Nanobody mutants against prefoldin subunit alpha

A glutamate stood out on one helix of the target, prefoldin subunit alpha from Pyrococcus horikoshii, placing a negative charge beside a run of leucines and alanines. The site also took in a second helix and a short strand leading into a loop.

Target sequence: MAQNNKELEKLAYEYQVLQAQAQILAQNLELLNLAKAEVQTVRETLENLKKIEEEKPEILVPIGAGSFLKGVIVDKNNAIVSVGSGYAVERSIDEAISFLEKRLKEYDEAIKKTQGALAELEKRIGEVARKAQEVQQKQSMTSFKVKK

Starting nanobody: EVQLVESGGGLVQPGRSLTLSCAASGFTYRLVAMGWYRQAPGKQRELVAAINSRGTKYADSVKGRFTISRDNAKNSIYLQMNSLRPEDTALYYCAAVAYGSFLVYWGQGTQVTVSS

Computed backbone of the complex, before any changes:
Amino acid sequence: MAQNNKELEKLAYEYQVLQAQAQILAQNLELLNLAKAEVQTVRETLENLKKIEEEKPEILVPIGAGSFLKGVIVDKNNAIVSVGSGYAVERSIDEAISFLEKRLKEYDEAIKKTQGALAELEKRIGEVARKAQEVQQKQSMTSFKVKK
Amino acid sequence: EVQLVESGGGLVQPGRSLTLSCAASGFTYRLVAMGWYRQAPGKQRELVAAINSRGTKYADSVKGRFTISRDNAKNSIYLQMNSLRPEDTALYYCAAVAYGSFLVYWGQGTQVTVSS
Repeated sequence: MAQNNKELEKLAYEYQVLQAQAQILAQNLELLNLAKAEVQTVRETLENLKKIEEEKPEILVPIGAGSFLKGVIVDKNNAIVSVGSGYAVERSIDEAISFLEKRLKEYDEAIKKTQGALAELEKRIGEVARKAQEVQQKQSMTSFKVKK
Repeated sequence: EVQLVESGGGLVQPGRSLTLSCAASGFTYRLVAMGWYRQAPGKQRELVAAINSRGTKYADSVKGRFTISRDNAKNSIYLQMNSLRPEDTALYYCAAVAYGSFLVYWGQGTQVTVSS
């Protein structure tokens, strides 16, 4: 009786800790996917820029509230890309695309690791839940089974 | 190394407004994805609003009342909360992914309490 209640309390605590950890990883996945999508958009924009025949194509520069200024891309053959630590460097469009593809692979690896960690937590949560069910069933089966 | 610091929480009456701020500092160049999450007592943490360069996303319970925005020059995001309700009471967390990093950073949270 008292030993089974202590075991159920221990399992309930472990379940709560694992659930909290799993929730954080699931939330991390949401943000990682949003970050990946932004990088995919930049790569696609550069790919599409390569297809434009005009050397100085007109663009619309958003200024908020659905309003725009007209602008011109003065150099469609090079992009200024962030390389970290507050620095940006000029690269050819092909070099910039290649860099972004590498970034996308790195996001994919982080997402995959986070998904794997979440799957392991979910498996462990299932194991804890099964153990708690078994303890509860044992307690139910042993009480006053033989009477009359 | 990257720190997210929320501010602007407090006690407000129902129907009033409050603006939360989240400032990023440390080894941060540009935030690429950012969000506000909240956790009420006894409940799971939930997404409130998220933003990247493609647009915004809101929880159904806050659509039309809350607006997420960002200021890239200040490396900050904001949550404008209008028509606050008692059920909006929670600890509000800022989270972000910085360009060049594959880690998600979380703030410590700021308390919002909506009560008479």

All structures and binding effects here were model predictions, and experiments might show something different. Numbering ran sequentially along each chain, without an antibody scheme, and "the parent" meant the best design at the time.

At the start, the binder's CDR1 and CDR2 loops met that glutamate, target Glu38. CDR3 reached from target Leu31 to Tyr107, and the framework lay against target Gln23, Gln27 and Glu30.

1. Phenylalanine in place of Tyr99, in the binder's CDR3, probably made a poorer predicted binder. The tyrosine had rested against target Ser82. The mutant could not be placed reliably on the target, so its contacts offered no explanation, and the starting design remained the parent.

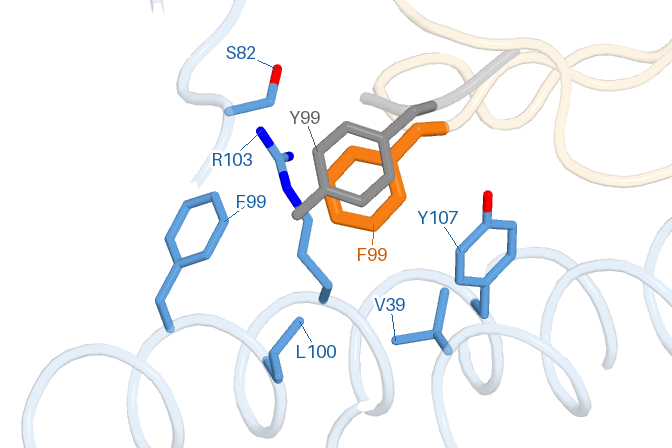
Phenylalanine (orange) in place of binder Tyr99 (gray), with target residues including Ser82, Arg103 and Tyr107 in blue. The close-ups each come from a single predicted structure, whose polar contacts are dashed; the description keeps to bonds found in a majority of the models.

2. Threonine in place of Asn52, in CDR2, was computed to be probably unfavorable. The asparagine had hydrogen-bonded to the backbone of target Leu34. A shorter, branched side chain might not reach that far, but the mutant's position was too uncertain to tell. The change was dropped.

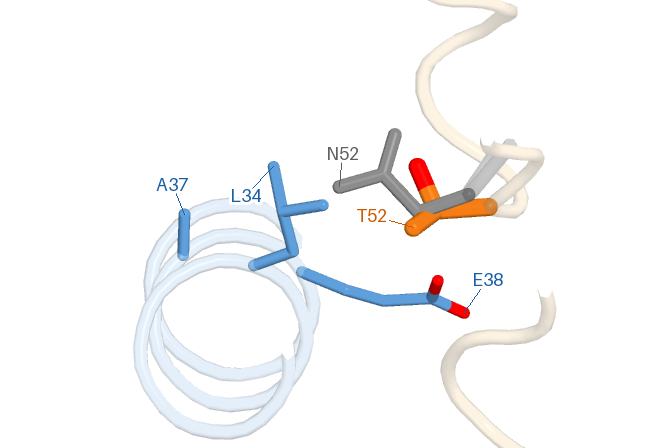
Threonine in place of binder Asn52, with target Leu34, Ala37 and Glu38.

3. With glutamine in place of Ser53, also in CDR2, the mutant was about as likely to bind as the parent, by the model. Both residues lay against target Glu38 and bonded to it through their backbone, which needs no particular side chain. Binder Arg30 lost its salt bridge to Glu38, while hydrogen bonds appeared to target Gly86 and Gln23, perhaps in compensation. Serine stayed.

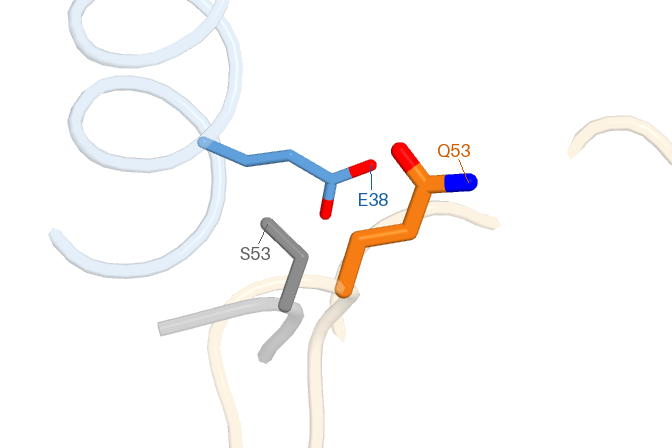
Glutamine in place of binder Ser53, with target Glu38.

4. Valine in place of Ala33 in CDR1, together with tyrosine in place of Ser53, left predicted binding about the same. The valine kept alanine's contact with target Ala35 but not Leu34, and the tyrosine only grazed target Glu38, losing the backbone bond. The Arg30 salt bridge went too, though the binder's framework gained contacts with target Glu30 and Lys148. Neither change was kept.

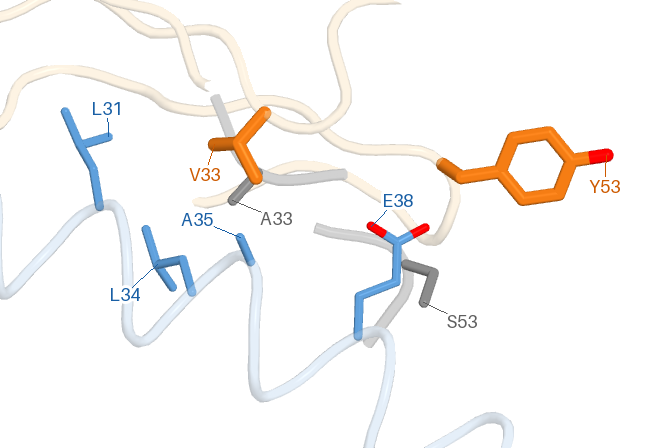
Valine in place of binder Ala33 and tyrosine in place of Ser53, with target Leu34, Ala35 and Glu38.

5. Asparagine in place of Arg54, in CDR2, gave a better predicted binder, which became the parent. The arginine had leaned on target Thr41 and hydrogen-bonded to it; asparagine kept just the bond. A compact amide may have made that bond at less cost in flexibility. Still, the contacts did not clearly explain the gain, since binder Ser53 also lost its backbone bond to target Glu38.

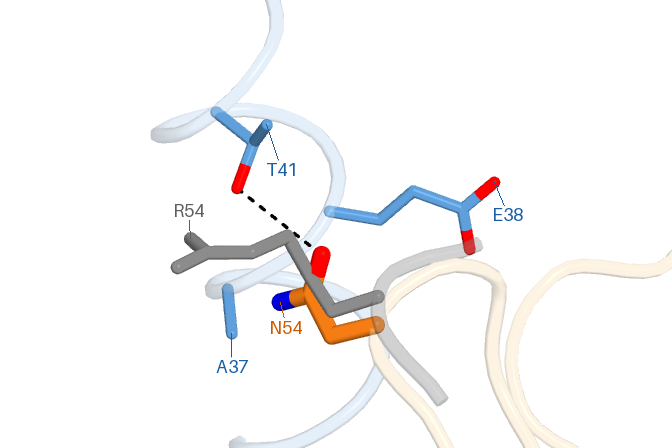
Asparagine in place of binder Arg54, with target Ala37, Glu38 and Thr41.

6. Serine in place of the new Asn54 was computed to be unfavorable. No dependable arrangement of the complex emerged. Serine may have been too short to keep the hydrogen bond to target Thr41, and asparagine was retained.

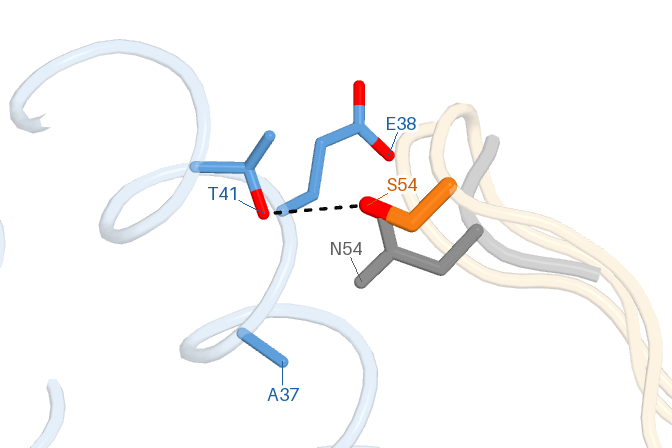
Serine in place of binder Asn54, with target Ala37, Glu38 and Thr41.

7. Threonine in place of Asn52, now on the parent carrying Asn54, was computed to be roughly neutral. It traded the bond to the backbone of target Leu34 for packing against that residue. Meanwhile, binder Asn54 gained a bond to the backbone of target Ala37 and contact with Glu38, which may explain why threonine was tolerated better than in mutant 2. The parent was unchanged.

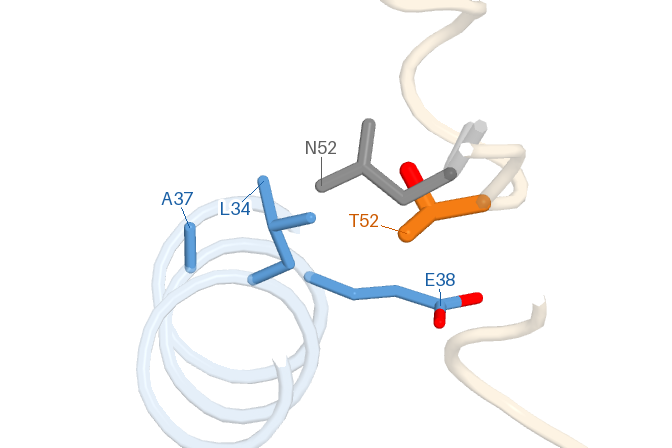
Threonine in place of binder Asn52, shown with target Leu34, Ala37 and Glu38.

8. Tyrosine in place of Gly100, in CDR3, made little difference to predicted binding. Glycine had scarcely reached target Arg103 and Tyr107, whereas the tyrosine lay along the target strand from Ser82 to Gly84 and hydrogen-bonded to Ser82. The added contact brought no evident benefit, possibly because the loop gave up glycine's conformational freedom. Glycine stayed.

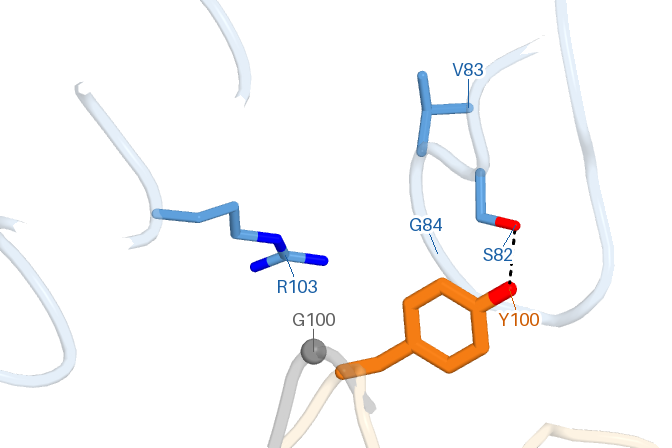
Tyrosine in place of binder Gly100, with target Ser82, Val83, Gly84 and Arg103.

9. Aspartate in place of Tyr29, in CDR1, made the nanobody more likely to bind, by the model. The ring had rested on target Gly84 and Ser85. Aspartate still touched Gly84 and added a hydrogen bond to the Ser85 backbone, suggesting that a small acceptor suited this loop's main chain. Binder Ser53 also regained its backbone bond to target Glu38. This mutant became the parent.

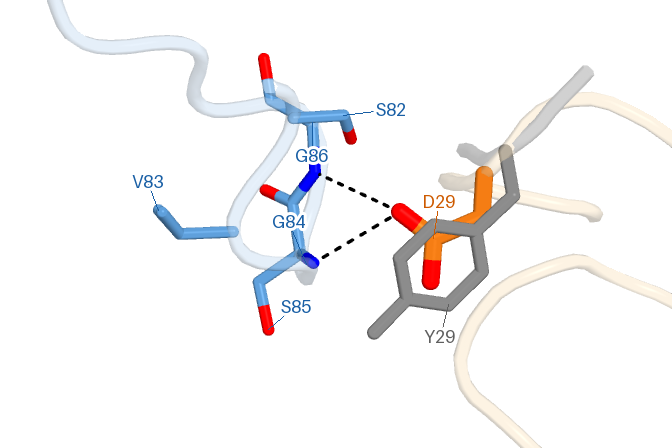
Aspartate in place of binder Tyr29, with target Gly84, Ser85 and Gly86.

10. Valine in place of Ala33, paired with alanine in place of Val104 in CDR3, was neither a better nor a poorer predicted binder. Val33 added target Leu31 to its contacts with Leu34 and Ala35, while Ala104 let go of target Leu31 and Leu32 and kept only Asn28. Nonpolar contact gained in one spot may have offset that lost in another, but neither change was tested alone. Both were dropped.

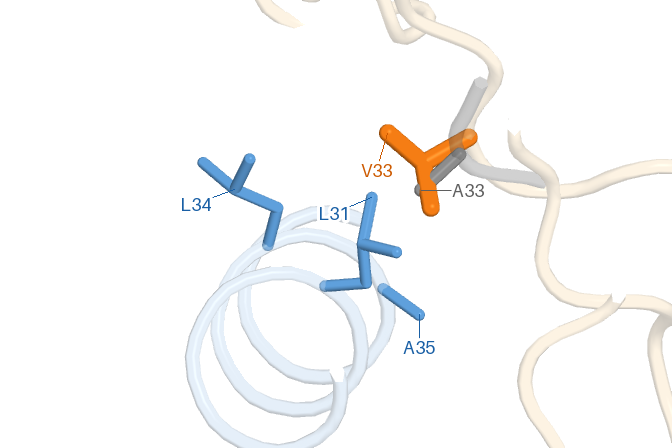
Valine in place of binder Ala33, with target Leu31, Leu34 and Ala35.

11. Phenylalanine in place of Val97, in CDR3, produced a far poorer predicted binder. The valine had nestled against target Leu31, Leu32 and Ala35, and the mutant had no trustworthy placement. The likeliest reading was that this close-fitting helix face left no room for an aromatic ring. Valine was kept.

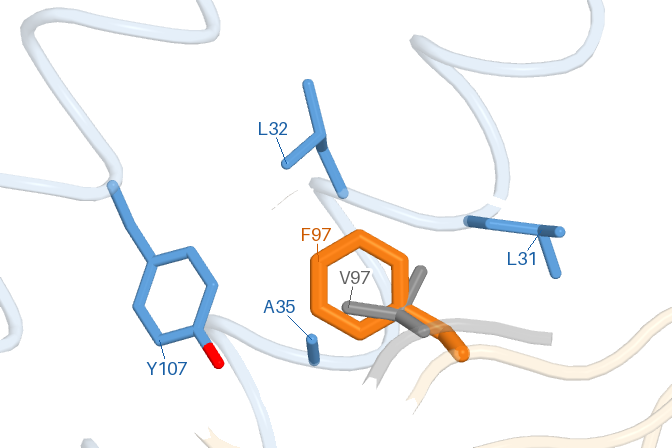
Phenylalanine in place of binder Val97, with target Leu31, Leu32, Ala35 and Tyr107.

12. With lysine in place of Tyr99, the mutant was less likely to bind, by the model. In this parent the tyrosine touched target Ser82 and Arg103, bonded to the Ser82 backbone, and used its own backbone to bond to target Tyr107. Lysine merely brushed Ser82, and binder Asp29 lost its hold on the target loop. A flexible positive chain was presumably a poor substitute for the ring near Arg103, and it was not kept.

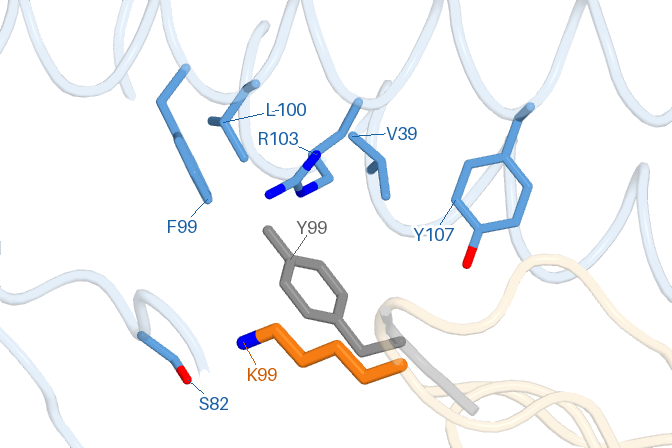
Lysine in place of binder Tyr99, with target Ser82, Arg103 and Tyr107.

13. Tryptophan in place of Phe102, in CDR3, was computed to be unfavorable. Phenylalanine had lain across target Arg103, Glu106 and Tyr107; the larger ring touched Glu106 and Ala110, apparently displaced along the helix. Despite new bonds elsewhere, binder Tyr99 lost its bond to target Tyr107, and binder Asp29 its bond to target Ser85. The parent stood.

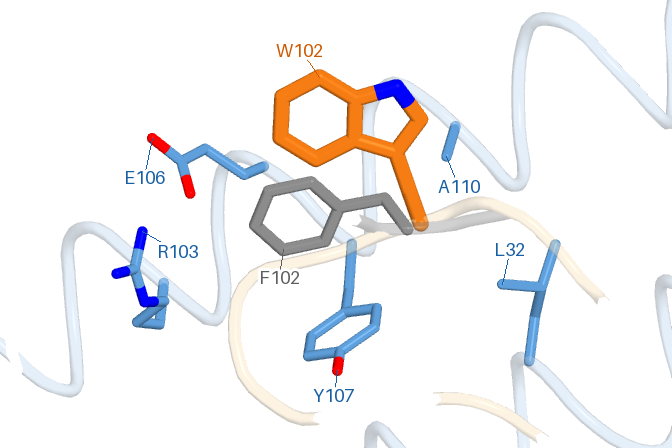
Tryptophan in place of binder Phe102, with target Arg103, Glu106, Tyr107 and Ala110.

14. Phenylalanine in place of Tyr99, repeated on the current parent, was a poorer predicted binder. Its ring made broader contact, adding the target's Val39, Phe99 and Leu100, but without a hydroxyl it lost the bond to the backbone of target Ser82. Binder Asp29 also lost its bond to target Ser85. Together with mutants 1 and 12, this suggested that the hydroxyl-bearing ring was worth more than extra nonpolar packing. Tyrosine stayed.

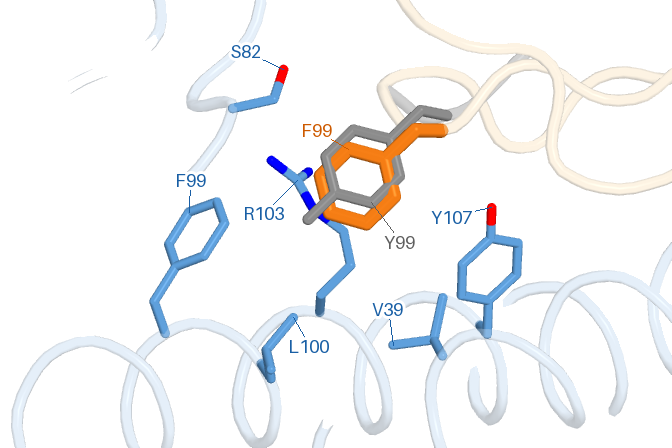
Phenylalanine in place of binder Tyr99, with the target's Val39, Ser82, Phe99 and Leu100.

15. Isoleucine in place of Val32, in CDR1, was computed to be slightly favorable and was carried forward. Both side chains sat against target Ala35 and Glu38, and the extra carbon may have filled the space a little better. The contacts did not account for the gain, as the binder lost the Arg30 salt bridge, Val97's contact with target Leu32 and Tyr99's bond to target Tyr107.

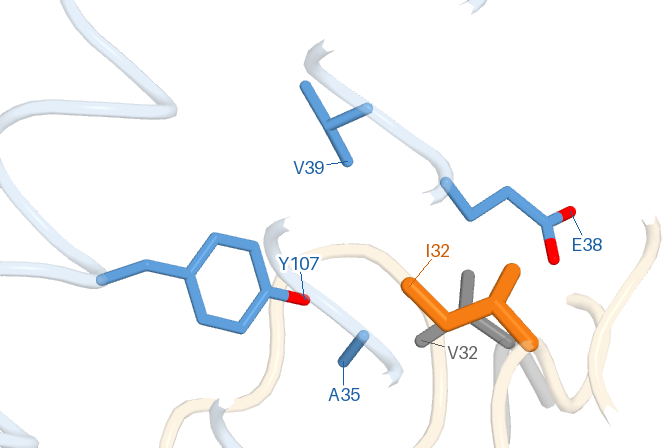
Isoleucine in place of binder Val32, with target Ala35, Glu38 and Val39.

16. Serine in place of Asn54, combined with glycine in place of Ala98 in CDR3, gave a slightly better predicted binder, and both changes were kept. Position 54 lost its hydrogen bond to target Thr41, and position 98 its backbone bond to target Tyr107. However, binder Val97 regained target Leu32, and binder Tyr99 again bonded to Tyr107. Glycine may have let CDR3 settle, given that serine alone had been unfavorable in mutant 6. That was on a different parent, though, so neither change could be credited separately.

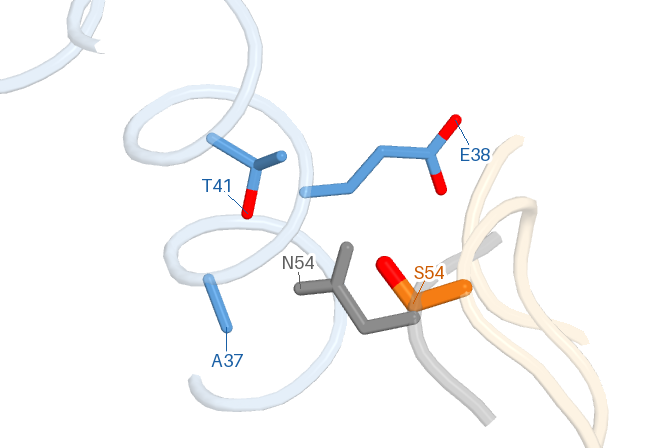
Serine in place of binder Asn54, shown with target Ala37, Glu38 and Thr41.

Mutant 16 was the best design overall, carrying Asp29, Ile32, Ser54 and Gly98. It was a far better predicted binder than the starting nanobody, and its interface was modelled with moderate confidence.

Final sequence: EVQLVESGGGLVQPGRSLTLSCAASGFTDRLIAMGWYRQAPGKQRELVAAINSSGTKYADSVKGRFTISRDNAKNSIYLQMNSLRPEDTALYYCAAVGYGSFLVYWGQGTQVTVSS

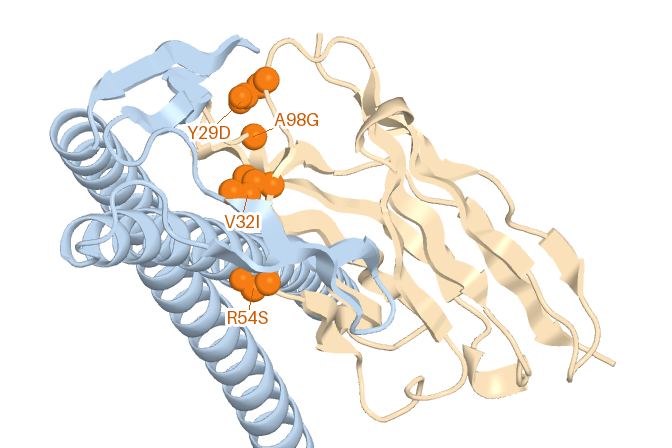
The final complex, with the target pale blue, the binder pale orange and side chains that differ from the start as orange spheres.

The predictions favored modest aliphatic side chains over the target helix from Leu31 to Ala35, supplied by binder Ile32, Ala33, Val97 and Val104. In CDR3 they preferred tyrosine at 99, bonded to the backbone of target Ser82, and phenylalanine at 102 against target Arg103, Glu106 and Tyr107. Aspartate was favored over tyrosine at binder position 29, although in the final complex it was neighboring Thr28 that bonded to the target loop, at Gly86.

Polar contacts completed the interface, with binder Asn52 bonded to the backbone of target Leu34 and the binder's Ser53 backbone to target Glu38. At binder position 54, asparagine was favored over arginine, and serine advanced only alongside Gly98. Binder Tyr37, Arg45, Lys57 and Trp106 held the target's polar stretch from Gln23 to Glu30, but were never varied.

The predictions argued most strongly against a bulky ring at binder position 97, and also against tryptophan at 102 and lysine or phenylalanine at 99. Larger side chains at 53 or 100 brought no computed gain.